The target was an SprT-like domain-containing protein from Eubacteriales.

Target sequence: MMKDKVVEILGTLYTIHFDVPDGKMPEGADGCMDQSIHQIRIAEFESDRNTIQDMDSYRKKVLRHEIIHAFLYESGMWNNSGSTNCWGMDETITDWITIQSPKLFRTFKEADCL

Starting binder sequence: NEFIDLLIEAFIDVFADEYLKSKPSDEQAKRFFARLVDKLAKKYGEEEGISREEVKEEARKAAQEALKNSNNENAKKLAKIFEEVLKNS

The two are predicted to dock like this:
Amino acid sequence: MMKDKVVEILGTLYTIHFDVPDGKMPEGADGCMDQSIHQIRIAEFESDRNTIQDMDSYRKKVLRHEIIHAFLYESGMWNNSGSTNCWGMDETITDWITIQSPKLFRTFKEADCL
Amino acid sequence: NEFIDLLIEAFIDVFADEYLKSKPSDEQAKRFFARLVDKLAKKYGEEEGISREEVKEEARKAAQEALKNSNNENAKKLAKIFEEVLKNS
């Protein structure tokens, strides 16, 4: 069982919970980010014969996904829905990715999901 | 550089649903991807010595990974467009 991790995302501390039982996850979700309580949850799941990649690699992929959601929220880019109107925003989105990338690198490193 | 690969892959997964709702033309999607590669190459070229060609290679790996492993069909559609851009550049 993996221990909880704490990472700082743009000045806010988030707790990352691993091996979360299905009953405590949104239906069908392998990961979720709840900005209201600053929590990232990664589901417990077992490797099966249909898995193409190492389950550790997959957990890391899911965690990177949720950290990006937390960055979008904390930066004011996407509010509670986790979405924005991306039409006509190509410069904004590419600038955001580029400017946040060193911080994302540090957070991925701290969360051990590089 | 594995970080650039992981970064682009994750953003393909996160952005695909909202970006494709705007129904971008193939040209808009190609321009978005080209801008991302150009900006990342500019940022990391001076500080890390990563060439534009290395950034393109990491972007290609990210697109291939999204095509192979994403559970999101829109992420796969976007990744396919990005992969086609890199074949022709």

All structures and outcomes described here were predicted by computation rather than measured in an experiment.

The first round made the substitution K39E in the binder's second helix. K39 had formed salt bridges with the target's E91 and D95, hydrogen-bonded to T94 and the E91 backbone, and lain against T94 and T98. With K39E, predicted association deteriorated sharply. No reliable pose emerged, probably because an acid now faced the acids that lysine had paired with. The starting design remained the incumbent, the best so far.

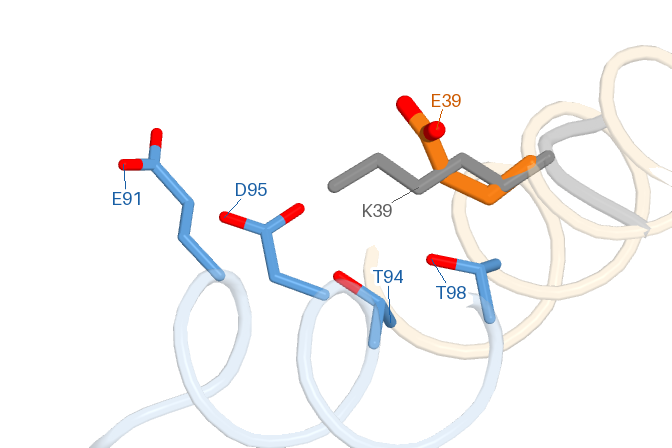
K39E near the target's E91, T94, D95 and T98, with the old side chain gray, the new one orange and target residues blue. The close-ups each come from a single predicted structure, whose polar contacts are dashed; the description keeps to bonds found in a majority of the models.

Round two replaced the same lysine, with its salt bridges and hydrogen bonds, through K39V. The variant was predicted to bind far worse, again without a dependable pose. Valine is uncharged, so repulsion could not explain both results; losing lysine's long reach and positive tip was the likely common cause.

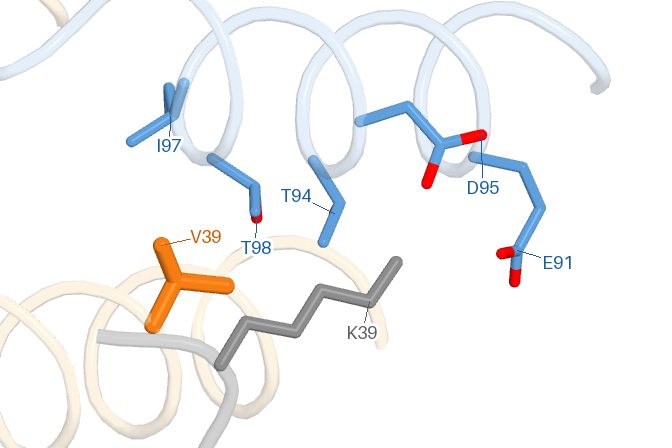
K39V beside the target's E91, T94, D95, I97 and T98.

Round three tried Y19R in the first helix, where the tyrosine had no consistent contact with the target. The modelled binder came out much looser than the incumbent and could not be placed with confidence. The contacts did not explain this, though the ring may have supported the binder's own fold.

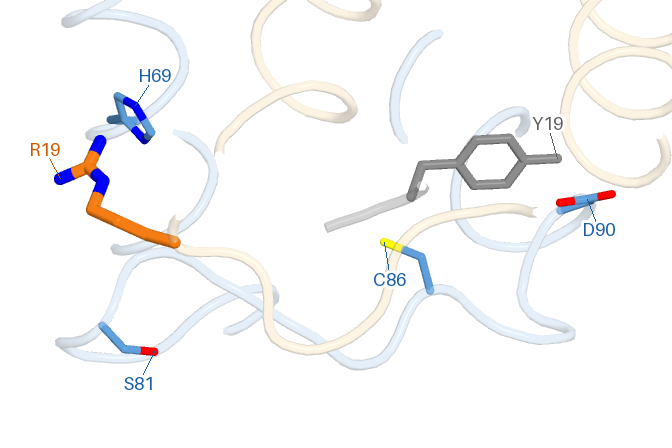
Y19R laid onto the earlier design's pose, with the target's H69, S81, C86 and D90.

In round four, R31Y replaced a second-helix arginine that had only grazed the target's D90. The variant underperformed the incumbent in the prediction. Y31 merely brushed E91, and although the binder's F11 gained the target's I93, F15 lost I97, E18 lost S83 and F32 lost D90. A positive charge may have suited this acidic loop better than a ring.

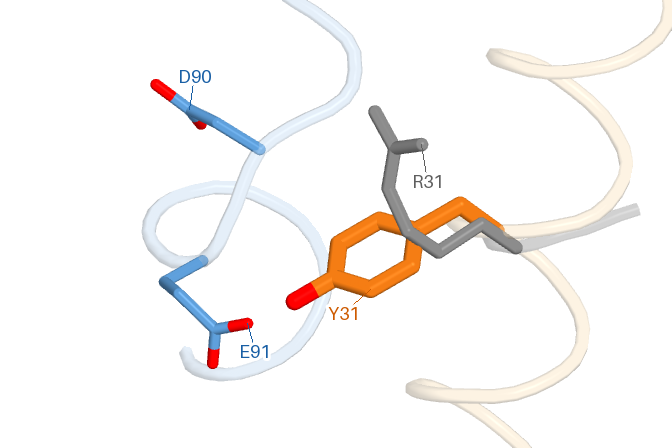
R31Y near the target's D90 and E91.

Round five combined S22G/K39I/A66V. S22 had skimmed the target's W87, K39 had held E91, T94 and D95, and A66 in the third helix had no regular target contact. Predicted affinity fell steeply, and no trustworthy pose was found. Losing K39 could have sufficed, given the earlier rounds, but the substitutions were not separated.

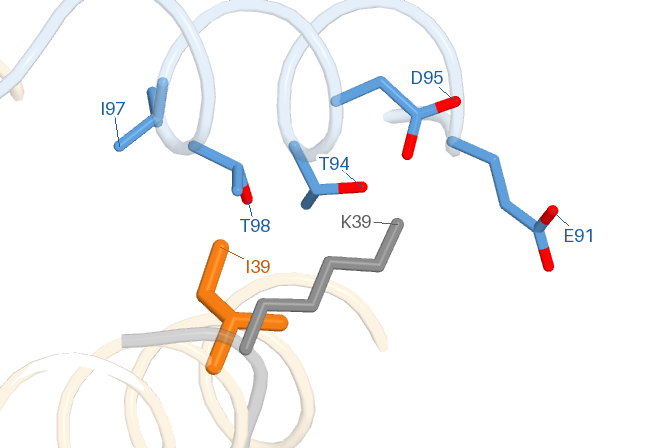
K39I with the target's E91, T94, D95, I97 and T98.

Round six introduced L6E/L7V/F32Y. On the target, L6 had rested against R64 and L114, L7 had lightly touched I97, S101 and L104, and F32 had covered D90, I93 and T94. With these changes, modelled association weakened greatly and the pose became uncertain. Adding a charge and a hydroxyl while shortening a leucine plausibly spoiled the nonpolar packing, though none could be blamed alone.

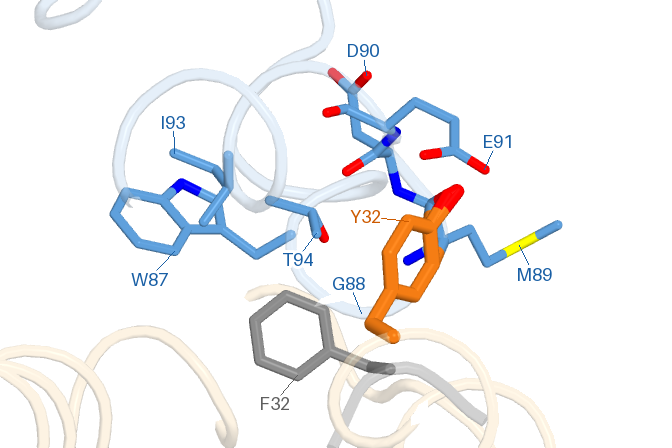
F32Y among the target's W87, G88, M89, D90, E91, I93 and T94.

Round seven tested Q28F in the second helix, where glutamine had made glancing contact with the target's W87 and D90. The variant was expected to bind worse. F28 settled against D90, while the binder's E18 lost S83. An aromatic ring probably made a poor neighbor for a carboxylate, which favors water or polar partners.

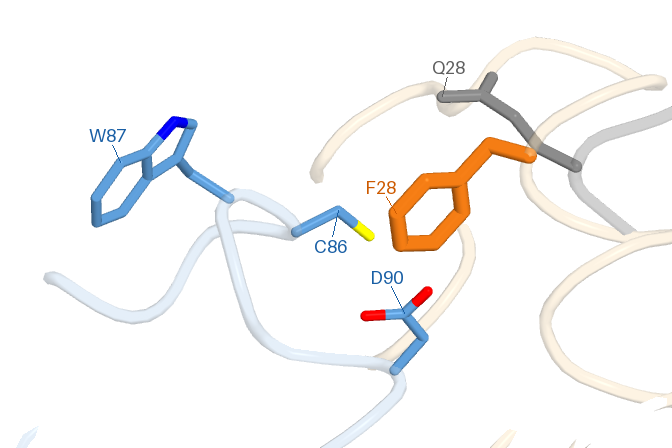
Q28F beside the target's C86, W87 and D90.

Round eight made N71K in a binder loop, where asparagine had hydrogen-bonded to the target's Y58. The binder was predicted to be tighter and became the incumbent. K71 formed a salt bridge with the target's D30; elsewhere, L40 gained T98 and E18 lost S83. The longer, positive side chain apparently reached a more useful partner.

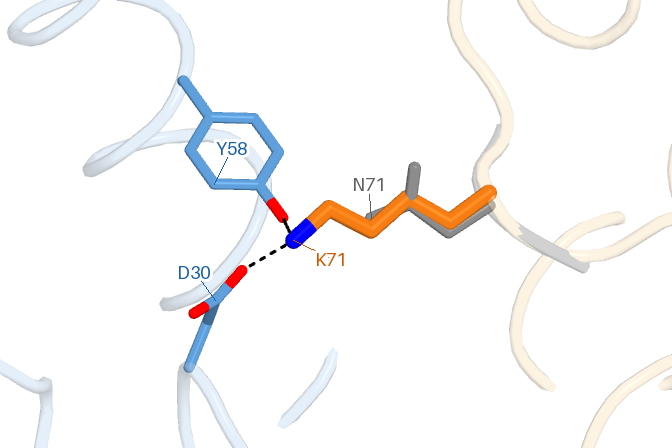
N71K with the target's D30 and Y58.

Round nine applied F11Y/R35K/K39E to this incumbent. F11 had nestled against the target's I68, W96, I97 and L104, R35 had salt-bridged D90 and E91, and K39 had paired with E91 and D95. The variant fell far short in the prediction and had no credible pose. K39E had already done this alone, so little could be learned about its companions.

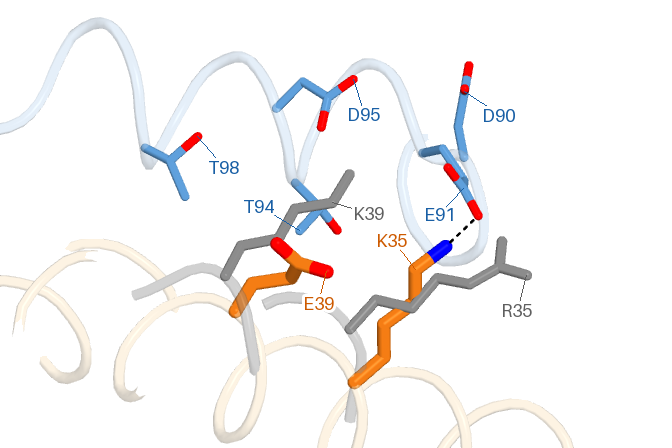
K39E and R35K near the target's D90, E91, T94, D95 and T98.

Round ten tried R35D/E65S. R35 had been salt-bridged to the target's D90 and E91, whereas E65 in the third helix had no lasting target contact. Predicted affinity improved, and the variant took over as incumbent. D35 hydrogen-bonded to T94 and lay against it, despite the like charge of E91 nearby, while S65 stayed off the interface. The binder's P24, F32 and F33 gained the target's M89, as P24 and F32 left W87 and R31 lost a salt bridge to D90. Repacking around the methionine may have outweighed the lost charge pairs, but neither substitution was tested alone.

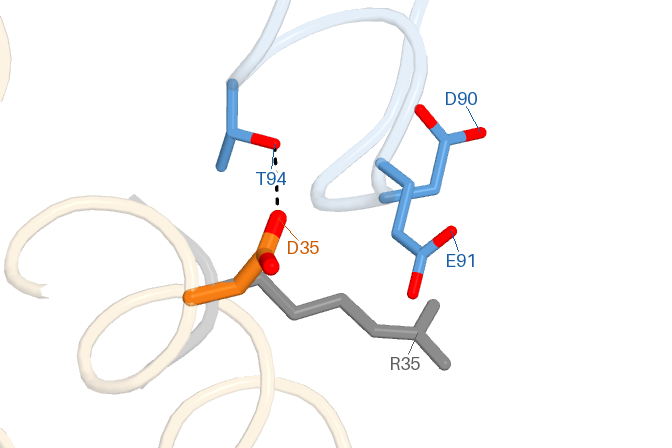
R35D with the target's D90, E91 and T94.

In round eleven, I8L altered a first-helix residue with no persistent target contact. Modelled association seemed to hold, and the incumbent was kept. L8 also stayed clear of the target, which probably made this exchange of similar side chains easy to tolerate.

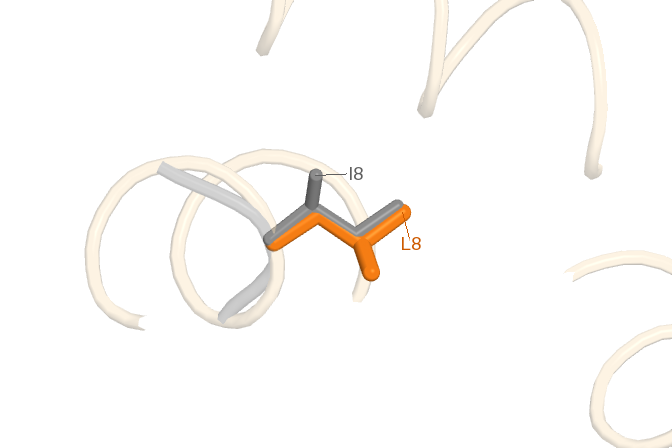
I8L, with no target residue close enough to be drawn.

Round twelve combined D17N/A29H/D35E. D17 had hydrogen-bonded to the target's H65, A29 had sat against M89, and D35 had hydrogen-bonded to T94. The variant was predicted to bind much worse. N17 and H29 made no stable target contact, and E35 still touched T94 but lacked the hydrogen bond, while packing shifted elsewhere. These positions may have depended on an exact fit of size and polarity, although their separate effects were unknown.

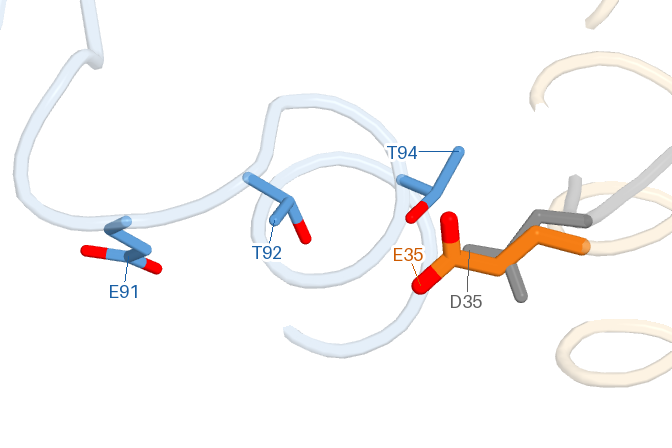
D35E beside the target's E91, T92 and T94.

Round thirteen introduced F3I/E9Y/K39H. F3 had lain across the target's S101, L104, F105 and F108, E9 had grazed K61 and R64, and K39 had hydrogen-bonded to T94 and the E91 backbone and salt-bridged D95. The computed binder was far looser, with no convincing pose. Histidine, shorter and mostly neutral, was probably another poor stand-in for lysine, though the other substitutions could have contributed.

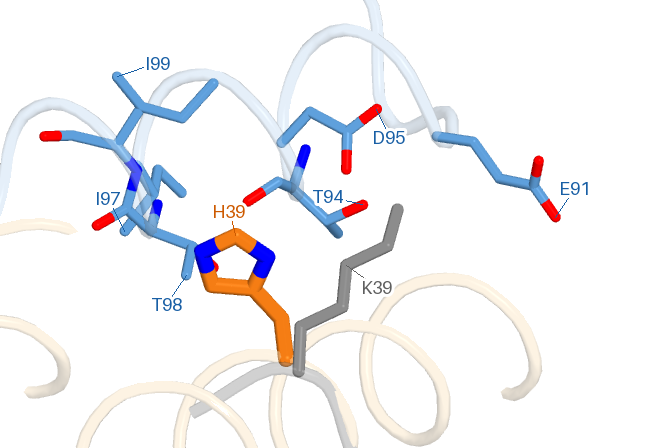
K39H laid onto the earlier design's pose, with the target's E91, T94, D95, I97, T98 and I99.

Round fourteen made F11I/F15W/S22I, all in the first helix. F11 had contacted the target's I68, W96, I97 and L104, F15 had contacted W87, M89, I93 and I97, and S22 had no regular partner. The variant outperformed the incumbent in the prediction and replaced it. I11 kept I68 and I97, W15 fitted against L72, G88, M89 and I93 and hydrogen-bonded to the G88 backbone, and I22 brushed N85, W87 and G88. The binder's F3 traded S101 and F108 for L114, L7 gained S101 and F105, and F32 lost D90. Tryptophan offers both a broad surface and a hydrogen-bond donor, and the smaller I11 may have made room for it, but the gain belonged to the set.

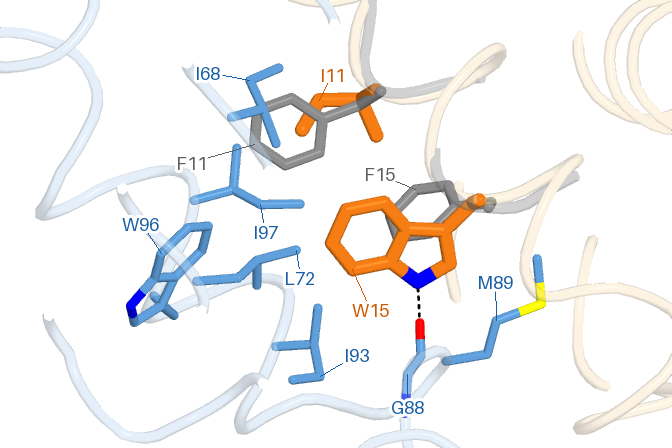
F15W and F11I among the target's I68, L72, G88, M89, I93, W96 and I97.

Round fifteen tested E9S/L40R/K43H. E9 had lightly touched the target's K61 and R64, while L40 had leaned on T98, and K43 on T98 and P102. Predicted affinity dropped heavily, and no reliable pose remained. Placing a charged arginine where leucine had packed was one plausible cause, though it was not isolated.

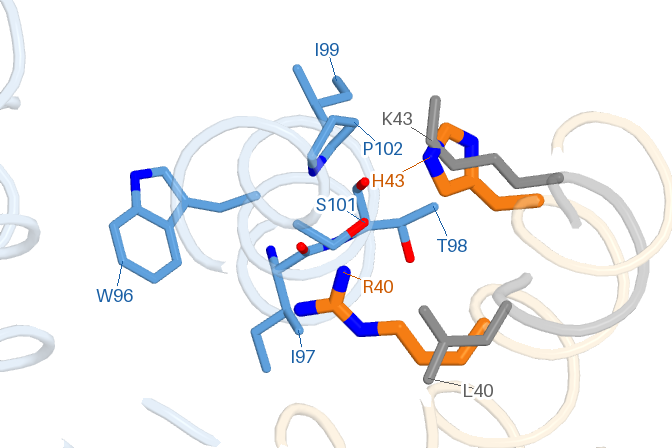
K43H and L40R laid onto the earlier design's pose, with the target's W96, I97, T98, I99, S101 and P102.

In round sixteen, D13G replaced a first-helix aspartate that had skimmed the target's K61 and H65. With D13G, modelled association deteriorated greatly. G13 still grazed H65, and A10 gained I68 and V14 gained H69, but the binder's L7 and Y44 lost F105 and L40 lost T98. Glycine may have loosened the helix, besides removing a negative charge near K61.

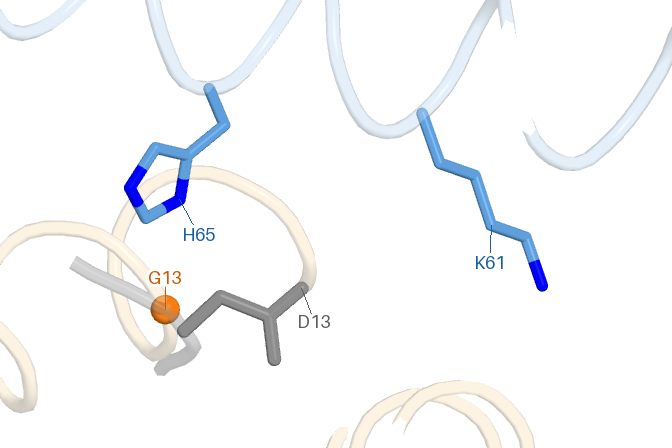
D13G near the target's K61 and H65.

Round seventeen tried L7F, where leucine had rested on the target's S101, L104 and F105. The variant was predicted to bind about equally, so the incumbent stayed. F7 kept those partners and added I97, which W15 also gained. This nonpolar patch seemed to accept a larger side chain without rewarding it.

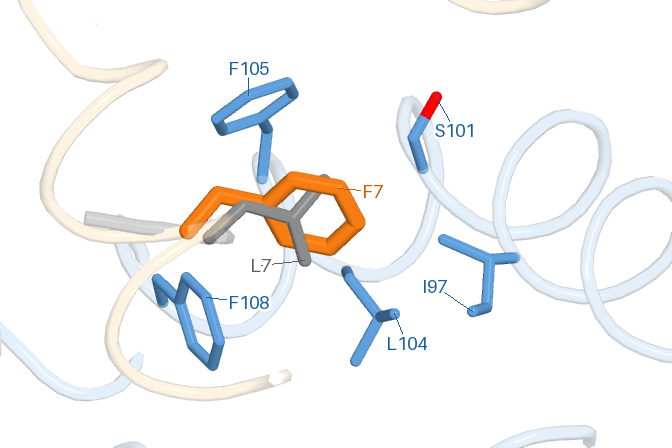
L7F with the target's I97, S101, L104, F105 and F108.

The best design overall was the incumbent from round fourteen, carrying F11I/F15W/S22I/R35D/E65S/N71K. It had a confidently modelled interface and was predicted to bind far better than the starting design.

Final binder sequence: NEFIDLLIEAIIDVWADEYLKIKPSDEQAKRFFADLVDKLAKKYGEEEGISREEVKEEARKAAQSALKNSKNENAKKLAKIFEEVLKNS

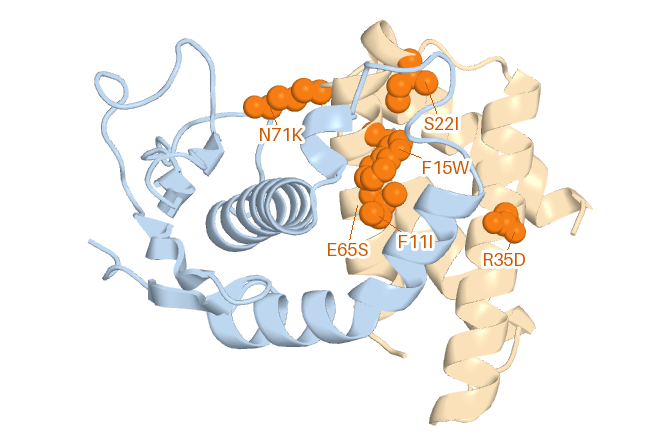
The whole final complex, with the target pale blue, the binder pale orange and side chains that differ from the start as orange spheres.

For this target, the predictions favored a nonpolar face on the binder's first two helices. F3, L6, L7, I11, V14 and L36 covered the target's I68, I97, L104, F105 and L114, with leucine or phenylalanine serving at position 7. They also favored a design with tryptophan at 15, bonded to the G88 backbone, and with the binder's P24, A29, F32 and L78 gathered around the target's M89.

Among polar positions, the clearest preference was for lysine at binder position 39, facing the target's E91, T94 and D95; every variant lacking it lost its pose. Lysine at 71 was favored for reaching D30. The best design also used aspartates at 17 and 35 to hydrogen-bond to the target's H65 and T94, Y44 to bond to S101, and L40 and K43 to cover T98.

The predictions disfavored aromatic rings at binder positions 28 and 31 beside the target's acidic loop, glycine at 13 and arginine at 19, even though the original residues there had little or no target contact. Less certainly, since these changes came in combinations, they argued against charges at the packing positions 6 and 40.